# Editing a minibinder against a PadR family regulator

The target is a bacterial transcriptional regulator of the PadR family, possibly a single domain of the full protein.

Target sequence: MAAVESDRLYGTLNLLVLQTLEQGRRHGLAILREIEAAATSLKIEEGALYPALHRLERDGCLEGEWGLSESRRRAKFYRLTDRGRQRLRGEVESWVDHTRAVAAVLGLELELAAGVSA

The site is a largely hydrophobic surface formed by a helix near the target's C-terminus, the loop after it, and helices nearer the N-terminus. The starting design, a three-helix minibinder of 72 residues, meets it mainly through helix 1.

Starting binder sequence: SEEETEEERYERKLRQRRELMFHLLVLVAIGRLSKEEAKAEMRRVFRQAGIDDEDFEKILKEFIRELEEANQ

Co-folded model of the target and the binder:
Amino acid sequence: MAAVESDRLYGTLNLLVLQTLEQGRRHGLAILREIEAAATSLKIEEGALYPALHRLERDGCLEGEWGLSESRRRAKFYRLTDRGRQRLRGEVESWVDHTRAVAAVLGLELELAAGVSA
Amino acid sequence: SEEETEEERYERKLRQRRELMFHLLVLVAIGRLSKEEAKAEMRRVFRQAGIDDEDFEKILKEFIRELEEANQ
Repeated sequence: MAAVESDRLYGTLNLLVLQTLEQGRRHGLAILREIEAAATSLKIEEGALYPALHRLERDGCLEGEWGLSESRRRAKFYRLTDRGRQRLRGEVESWVDHTRAVAAVLGLELELAAGVSA
Repeated sequence: SEEETEEERYERKLRQRRELMFHLLVLVAIGRLSKEEAKAEMRRVFRQAGIDDEDFEKILKEFIRELEEANQ
């Protein structure tokens, strides 16, 4: 049970990271803070975030470079690549499809199309 | 085909409603659904199951707490 829940959150991290970076480059702590601000119920630890960043970078979805943060500290900034944007679109589509499937099993037709496809 | 007991059906529906709650919260986190829209959809699902709004609020609060603990 704990391992399965950990895997579910782990898979969701890619989506959250990619979505955060869609708006521009960020260093790691900024990514963490923005995910937590967007979804206060999904508290993410650095120990989970940085492995996800490394995997996405290794897969060619992110580009990293060193620079100075707003506090003038050295930080690694991450930027979404074209492959990363393509990955994000696929992950969102899959998530929406699965959400609709779960709702359909419960006999419910979600109203996501009006908000999502606009 | 194997028939499901009423208790097994109840437990399966509970798991499915919790799965839906998680999926909707992720859609909120990525900006594809508002918190208000997500809560409204969740409430509809629980009302369909005969669960009143007061109990729904408790269930949602506990679900969110469980998610926070799993992330730590």

All structures and binding effects described here are computed, and none has been measured. Each variant is made from, and compared with, the parent sequence, meaning the best design up to that point.

## 1. Variant Q16L

Q16L is expected to enhance affinity. In binder helix 1, Gln16 touches only target Leu106, whereas leucine lies against Val102, Val105 and Leu106. These form a nonpolar patch on one face of the target helix, which probably suits a hydrocarbon side chain better than an amide. Binder Lys13 also reaches target Leu106, as binder Leu20 leaves it. The edit is carried forward.

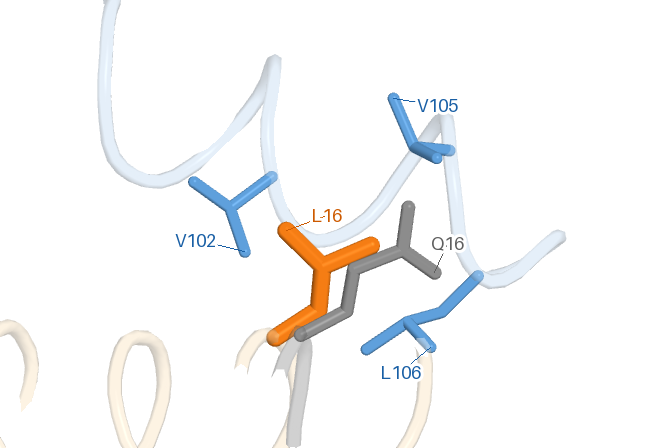
Q16L beside target Val102, Val105 and Leu106, with the old side chain gray, the new one orange and target residues blue. Only one of the repeated predictions is pictured each time, with dashes for its possible hydrogen bonds; the discussion ignores those that don't recur across predictions.

## 2. Variant L16Q+L25F+F56Y+L60K

With L16Q+L25F+F56Y+L60K, predicted binding is reduced. Restoring glutamine at binder position 16 gives up target Val102 and Val105, undoing the previous gain and probably explaining part of the loss. Binder Phe25 finds target Ala39 and Leu42 without rescuing the variant. Positions 56 and 60 in helix 3 make no lasting target contact before or after. The parent sequence stays.

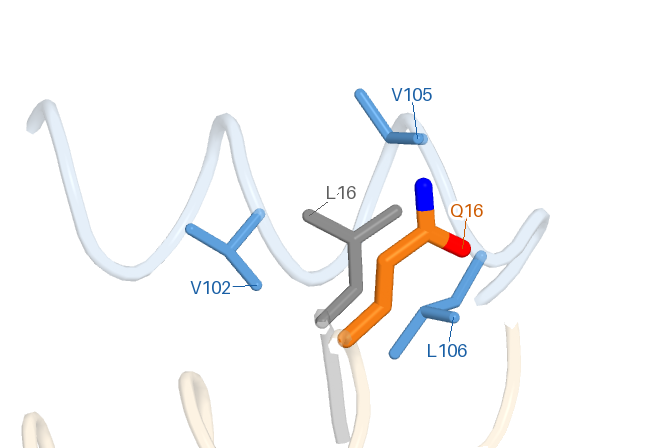
L16Q with target Val102, Val105 and Leu106.

## 3. Variant Q48Y

Q48Y leaves predicted binding essentially unchanged. Gln48, in binder helix 2, hydrogen-bonds to the backbone of target Gly107, while tyrosine rests against Gly107 and Leu108. The new packing seems worth about as much as the lost bond, and the edit is not kept.

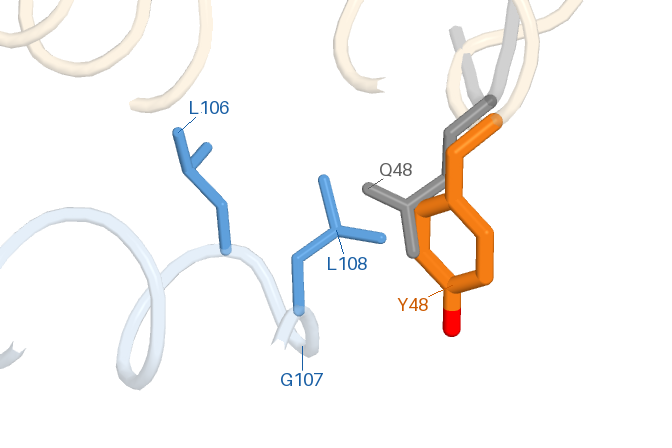
Q48Y next to target Leu106, Gly107 and Leu108.

## 4. Variant L27W+A29Y+R44Y+V45W

L27W+A29Y+R44Y+V45W comes out far behind in the prediction and is dropped. In the parent sequence, Leu27 meets target Trp95 and Val116, Ala29 meets target Ala39, Arg44 bonds to the backbone of target Glu109, and Val45 touches target Leu108. The variant cannot be placed reliably on the target. Crowding by the larger rings is plausible, but no single edit can be blamed.

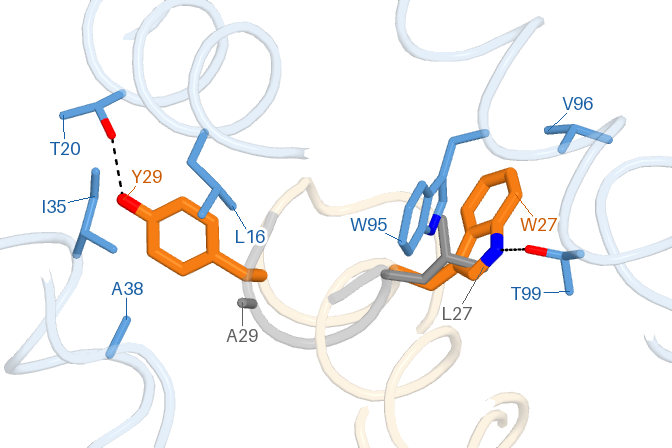
A29Y and L27W among target residues including Leu16, Ala38, Trp95 and Thr99.

## 5. Variant R12D+R17V+L33D+I64L

R12D+R17V+L33D+I64L is expected to be a much weaker binder. Leu33, in a binder loop, sits against target Leu112, which aspartate only grazes; a charge beside that nonpolar side chain may be costly. Binder position 12 loses a faint contact with target Val105, while positions 17 and 64 keep their partners. These modest changes do not fully explain so large a drop. Nothing is retained.

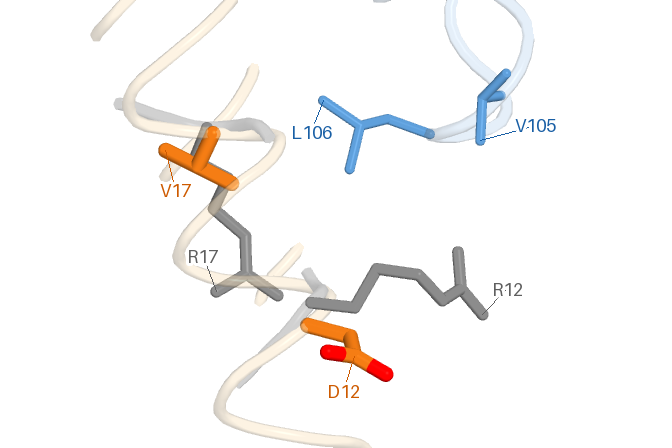
R17V and R12D near target Val105 and Leu106.

## 6. Variant L16E+E19Q+V26P+I64D

Together, L16E+E19Q+V26P+I64D are expected to hurt. Binder Glu16 loses target Val102 and Val105, and neutral Gln19 cannot keep the salt bridge to target Arg8. Binder Pro26 still touches target Thr12 and Trp95, but proline lacks a backbone NH and may distort helix 1. Binder Asp64 drifts from target Ser41, and the whole binder shifts position. The parent sequence stands.

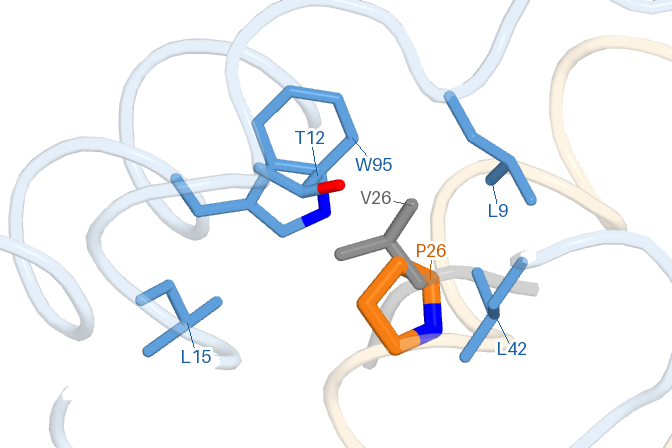
V26P with target Leu9, Thr12, Leu15, Leu42 and Trp95.

## 7. Variant N71K

N71K comes out about level in the prediction. Asn71, in the binder's tail, hydrogen-bonds to the backbone of target Ser41 and leans on Lys43. Lysine merely brushes target Lys43 and Glu45, suggesting that the original contacts contribute little. The edit is not adopted here.

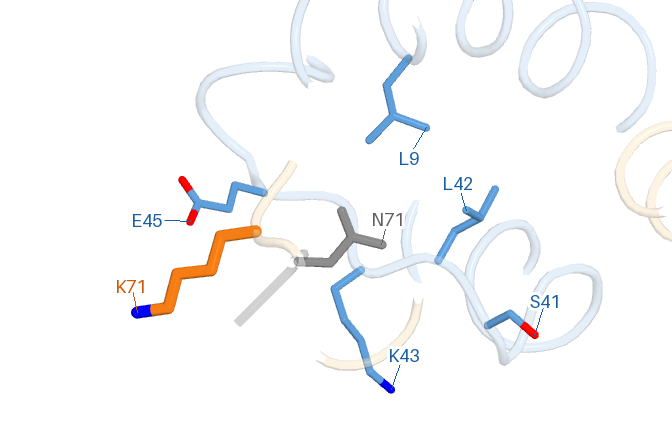
N71K near target Ser41, Lys43 and Glu45.

## 8. Variant E19D+F22N+A29G+L67F

E19D+F22N+A29G+L67F is expected to reduce affinity sharply. The binder's shorter Asp19 loses the salt bridge to target Arg8, Asn22 gives up the ring's packing against target Arg8 and Trp95, and Gly29 loses target Ala39. Binder Phe67 adds target Thr40 to its contact with Ser41. A thinner, less helix-friendly face on helix 1 is a likely cause, and the variant is discarded.

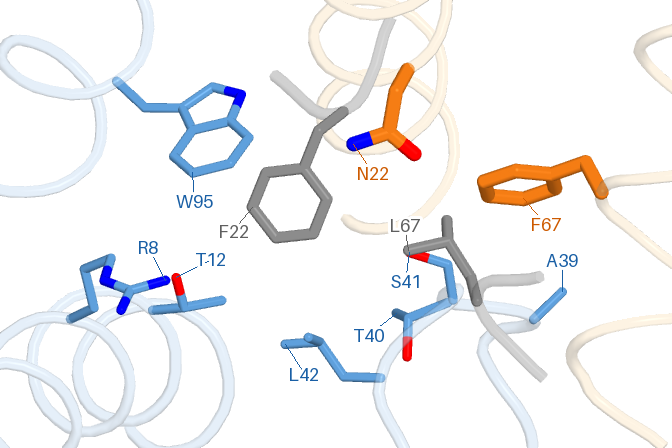
F22N and L67F with target residues including Arg8, Thr40, Ser41 and Trp95.

## 9. Variant L16S+L24K+L27F+I30R

For L16S+L24K+L27F+I30R, predicted binding is greatly reduced, and no dependable complex emerges. All the replaced residues are aliphatic and face the target from helix 1: Leu16 covers the patch around target Val102, Leu24 skims target Thr99 and Leu112, Leu27 meets target Trp95, and Ile30 meets target Leu15 and Gln19. Polar and charged groups would probably be expensive to bury along this stripe. The edits are dropped.

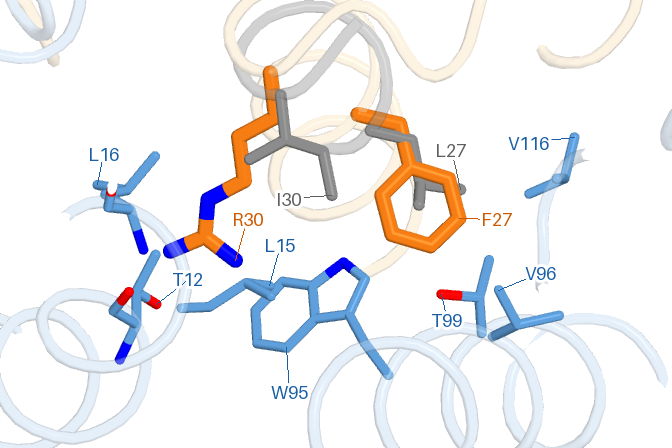
I30R and L27F, laid onto the earlier design's pose, near target Leu15, Leu16, Trp95 and Val116.

## 10. Variant Y10H+K13R+N71K+Q72L

Y10H+K13R+N71K+Q72L comes out ahead in the prediction. Binder Arg13 keeps the packing on target Leu106 and adds a hydrogen bond to its backbone. In the tail, where Gln72 only grazes target Lys43, leucine nestles against target Leu9, Leu13 and Ile44 and bonds backbone to backbone with Lys43. Binder Lys71 lies against target Lys43 and Glu45, while His10 has no steady partner.

Because N71K alone makes little difference, K13R and Q72L are the likelier contributors, though neither is isolated. All four edits enter the parent sequence.

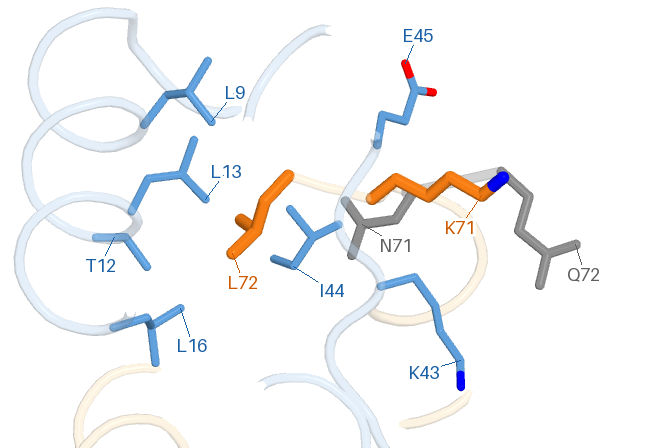
Q72L and N71K, with the old binder laid onto the new pose, near target Leu9, Leu13, Lys43, Ile44 and Glu45.

## 11. Variant G31K

G31K is expected to hurt badly, leaving no trustworthy bound arrangement. Binder Gly31 has no lasting target contact, so lost contacts do not explain this. It sits just after helix 1, where the turn may need backbone angles that favor glycine, or may lack room for a side chain. Glycine stays.

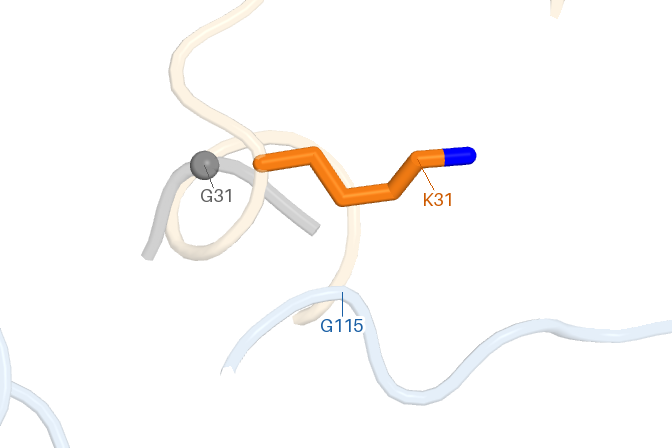
G31K near target Gly115.

## 12. Variant L24N+I30A+R32F+E68Q

Predicted binding is strongly reduced by L24N+I30A+R32F+E68Q, and the binder's placement becomes uncertain. In the parent sequence, Leu24 touches target Thr99, Ile30 covers target Leu15, Leu16 and Gln19, and Glu68 lies against target Ser41 and Lys43. Binder Arg32 hydrogen-bonds to the backbones of target Val116 and Ala118, which a phenyl ring cannot do. Lost bonds and lost nonpolar bulk may both matter. The variant is set aside.

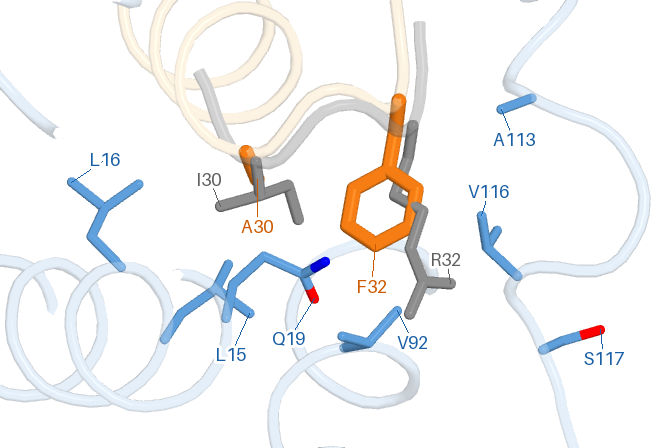
R32F and I30A with target residues including Leu15, Gln19, Val92 and Val116.

## 13. Variant L16G+H23N+V28F+K71N

L16G+H23N+V28F+K71N is expected to be a weaker binder and is not kept. Binder Gly16 hardly reaches the patch that leucine covers, and nearby Arg13 loses its bond to target Leu106. Binder Asn23 loses target His98 but keeps Trp95 and Thr99 and bonds to Arg8. Binder Phe28 gains target Ala39, and Asn71 bonds to target Glu45. Losing Leu16 is a plausible cause, consistent with variant 1.

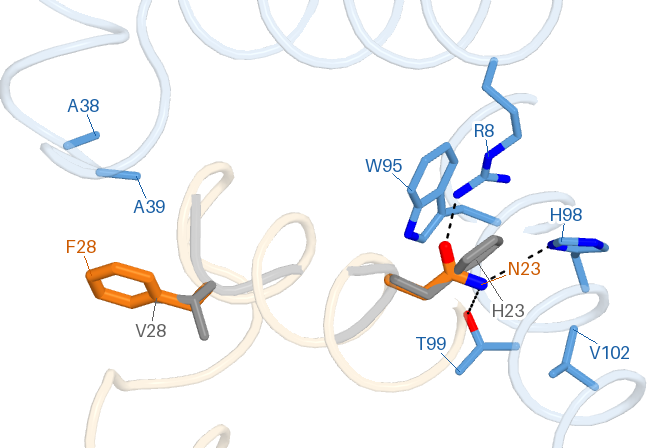
H23N and V28F near target Arg8, Ala39, Trp95, His98 and Thr99.

## 14. Variant I30T

With I30T, predicted binding is about the same. At the end of binder helix 1, threonine keeps target Leu15 and Gln19 but lets go of Leu16. It is beta-branched like isoleucine and may preserve enough of the shape at this partly polar spot. The parent sequence keeps Ile30.

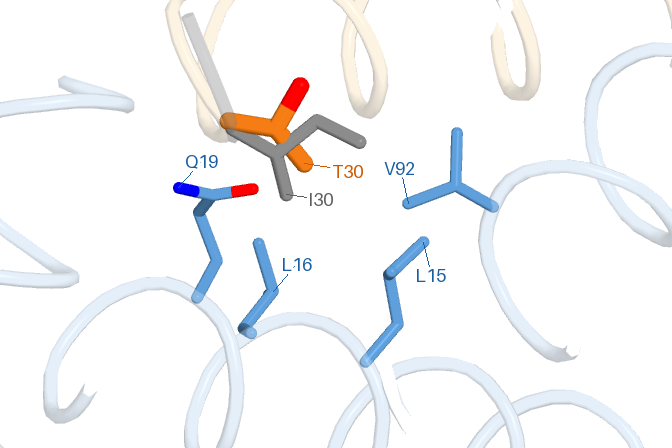
I30T beside target Leu15, Leu16, Gln19 and Val92.

## 15. Variant R13K+L16Q+H23P+L72Q

R13K+L16Q+H23P+L72Q falls far behind in the prediction. Binder Lys13 and Gln72 have no steady hold on the target, and Gln16 retains only target Leu106. Binder Pro23 keeps target Trp95 and Thr99 but loses His98, and may strain helix 1. Its effect cannot be separated from that of the three reversions. None of the edits goes forward.

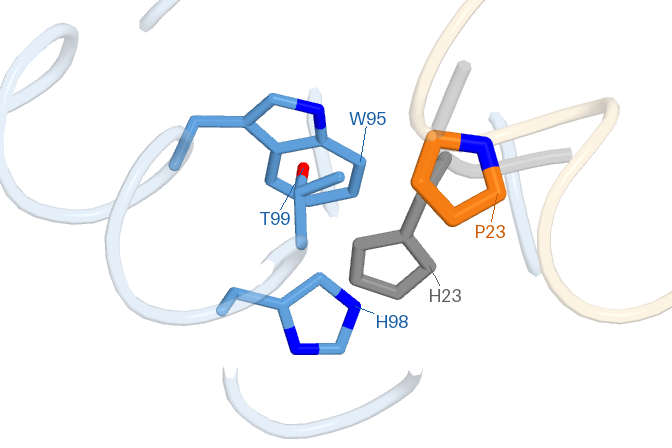
H23P against target Trp95, His98 and Thr99.

## 16. Variant V45Y

V45Y is expected neither to help nor to hurt appreciably. In binder helix 2, valine touches target Leu108, and tyrosine extends to Leu106 as well. Other contacts rearrange, with binder Arg32 losing its bond to target Val116, so gains and losses may cancel. Val45 remains.

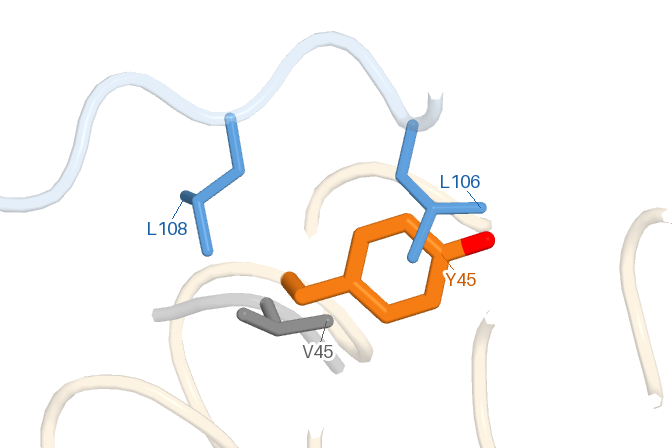
V45Y with target Leu106 and Leu108.

## 17. Variant H23S

H23S leaves predicted affinity roughly where it is. Binder His23 packs against target Trp95, His98 and Thr99 and hydrogen-bonds to Thr99. Serine keeps only the backbone hydrogen bond with Trp95 and the packing on Thr99. The imidazole thus appears less important than its many contacts suggest. The parent sequence is unchanged.

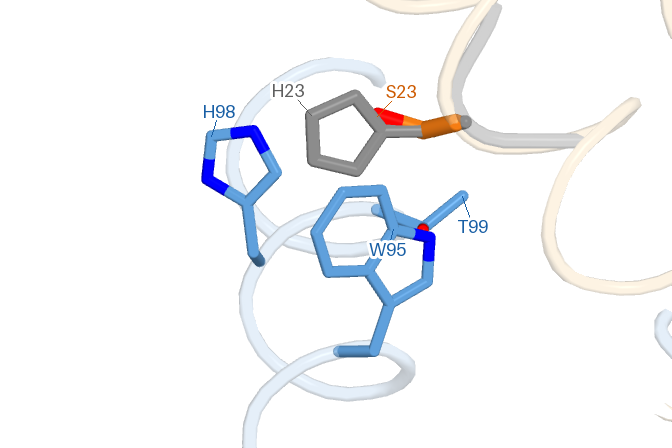
H23S beside target Trp95, His98 and Thr99.

## 18. Variant R17F+V28F+E36A+F56Y

With R17F+V28F+E36A+F56Y, predicted binding is improved. The edited residues' contacts do not explain why: binder Phe17 touches target Leu106 more lightly than arginine does, Phe28 just grazes target Ala38, and positions 36 and 56, in helices 2 and 3, still have no steady partner.

The effect may be indirect. Binder Phe22, Leu25 and Leu27 gain target Leu42, Ala39 and Leu112, respectively, although other packing is lost, including binder Leu16 on target Val105. The edits are carried forward together, with none singled out.

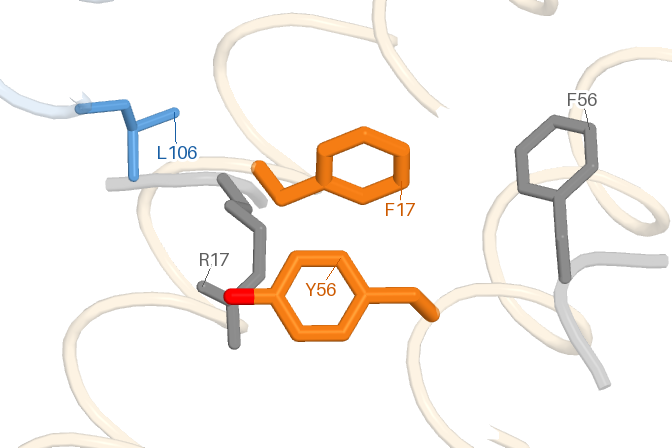
R17F and F56Y, with target Leu106.

## 19. Variant H23W+L25F+R44Y+A70F

H23W+L25F+R44Y+A70F is expected to reduce affinity severely and yields no credible placement. In the parent sequence, His23 fits against target Trp95, His98 and Thr99, Leu25 meets target Ala39, and Ala70 skims target Ala37 and Ala38. Larger rings may overfill these spaces. Tyrosine also cannot reproduce binder Arg44's salt bridge to target Glu111. The variant is rejected.

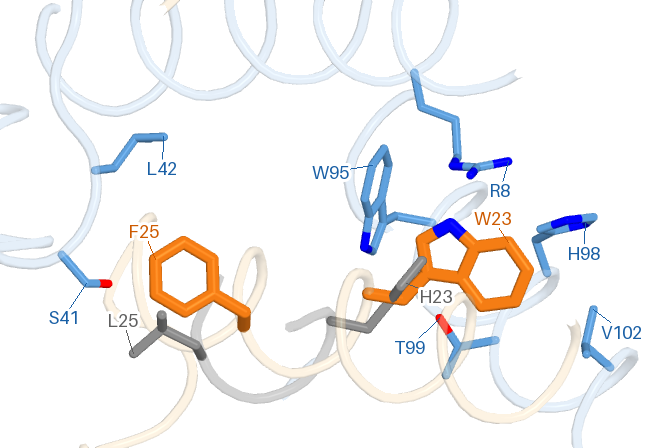
H23W and L25F among target residues including Leu42, Trp95, His98 and Thr99.

## The resulting design

Variant 18 is the best overall. It comes out far ahead of the start in the prediction, has a confidently modelled interface, and carries Y10H+K13R+Q16L+R17F+V28F+E36A+F56Y+N71K+Q72L.

Final binder sequence: SEEETEEERHERRLRLFRELMFHLLVLFAIGRLSKAEAKAEMRRVFRQAGIDDEDYEKILKEFIRELEEAKL

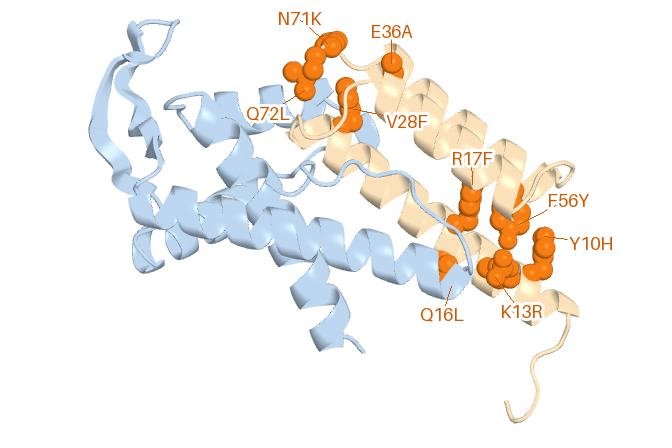
The whole final complex, with the target pale blue, the binder pale orange and side chains that differ from the start as orange spheres.

## What this target wants from a binder

The predictions favor a helix with a mostly nonpolar face. The clearest evidence is for leucine at binder position 16, beside target Leu106. Binder Leu20 continues that face at target Ala103, Phe22, Val26 and Leu27 gather around target Trp95, and Ile30 meets target Leu15 and Gln19. There is some latitude, since binder position 23 accepts serine, position 30 threonine, and positions 45 and 48 tyrosine, each without clear gain.

Around this core, the favored design uses long charged side chains. Binder Glu19 pairs with target Arg8, binder Arg44 pairs with target Glu111, and binder Arg13 and Arg32 bond to the target's backbone. A leucine at binder position 72 may also help, although its modelled partner changes to target Ala38 in the final complex. Support for these choices comes only from grouped edits.

The predictions favor keeping Gly31 in the binder's turn, where lysine alone is very damaging. They disfavor combinations that put charges on nonpolar contacts, strip side chains from helix 1, place proline within it, or crowd several large aromatic rings into the interface at once.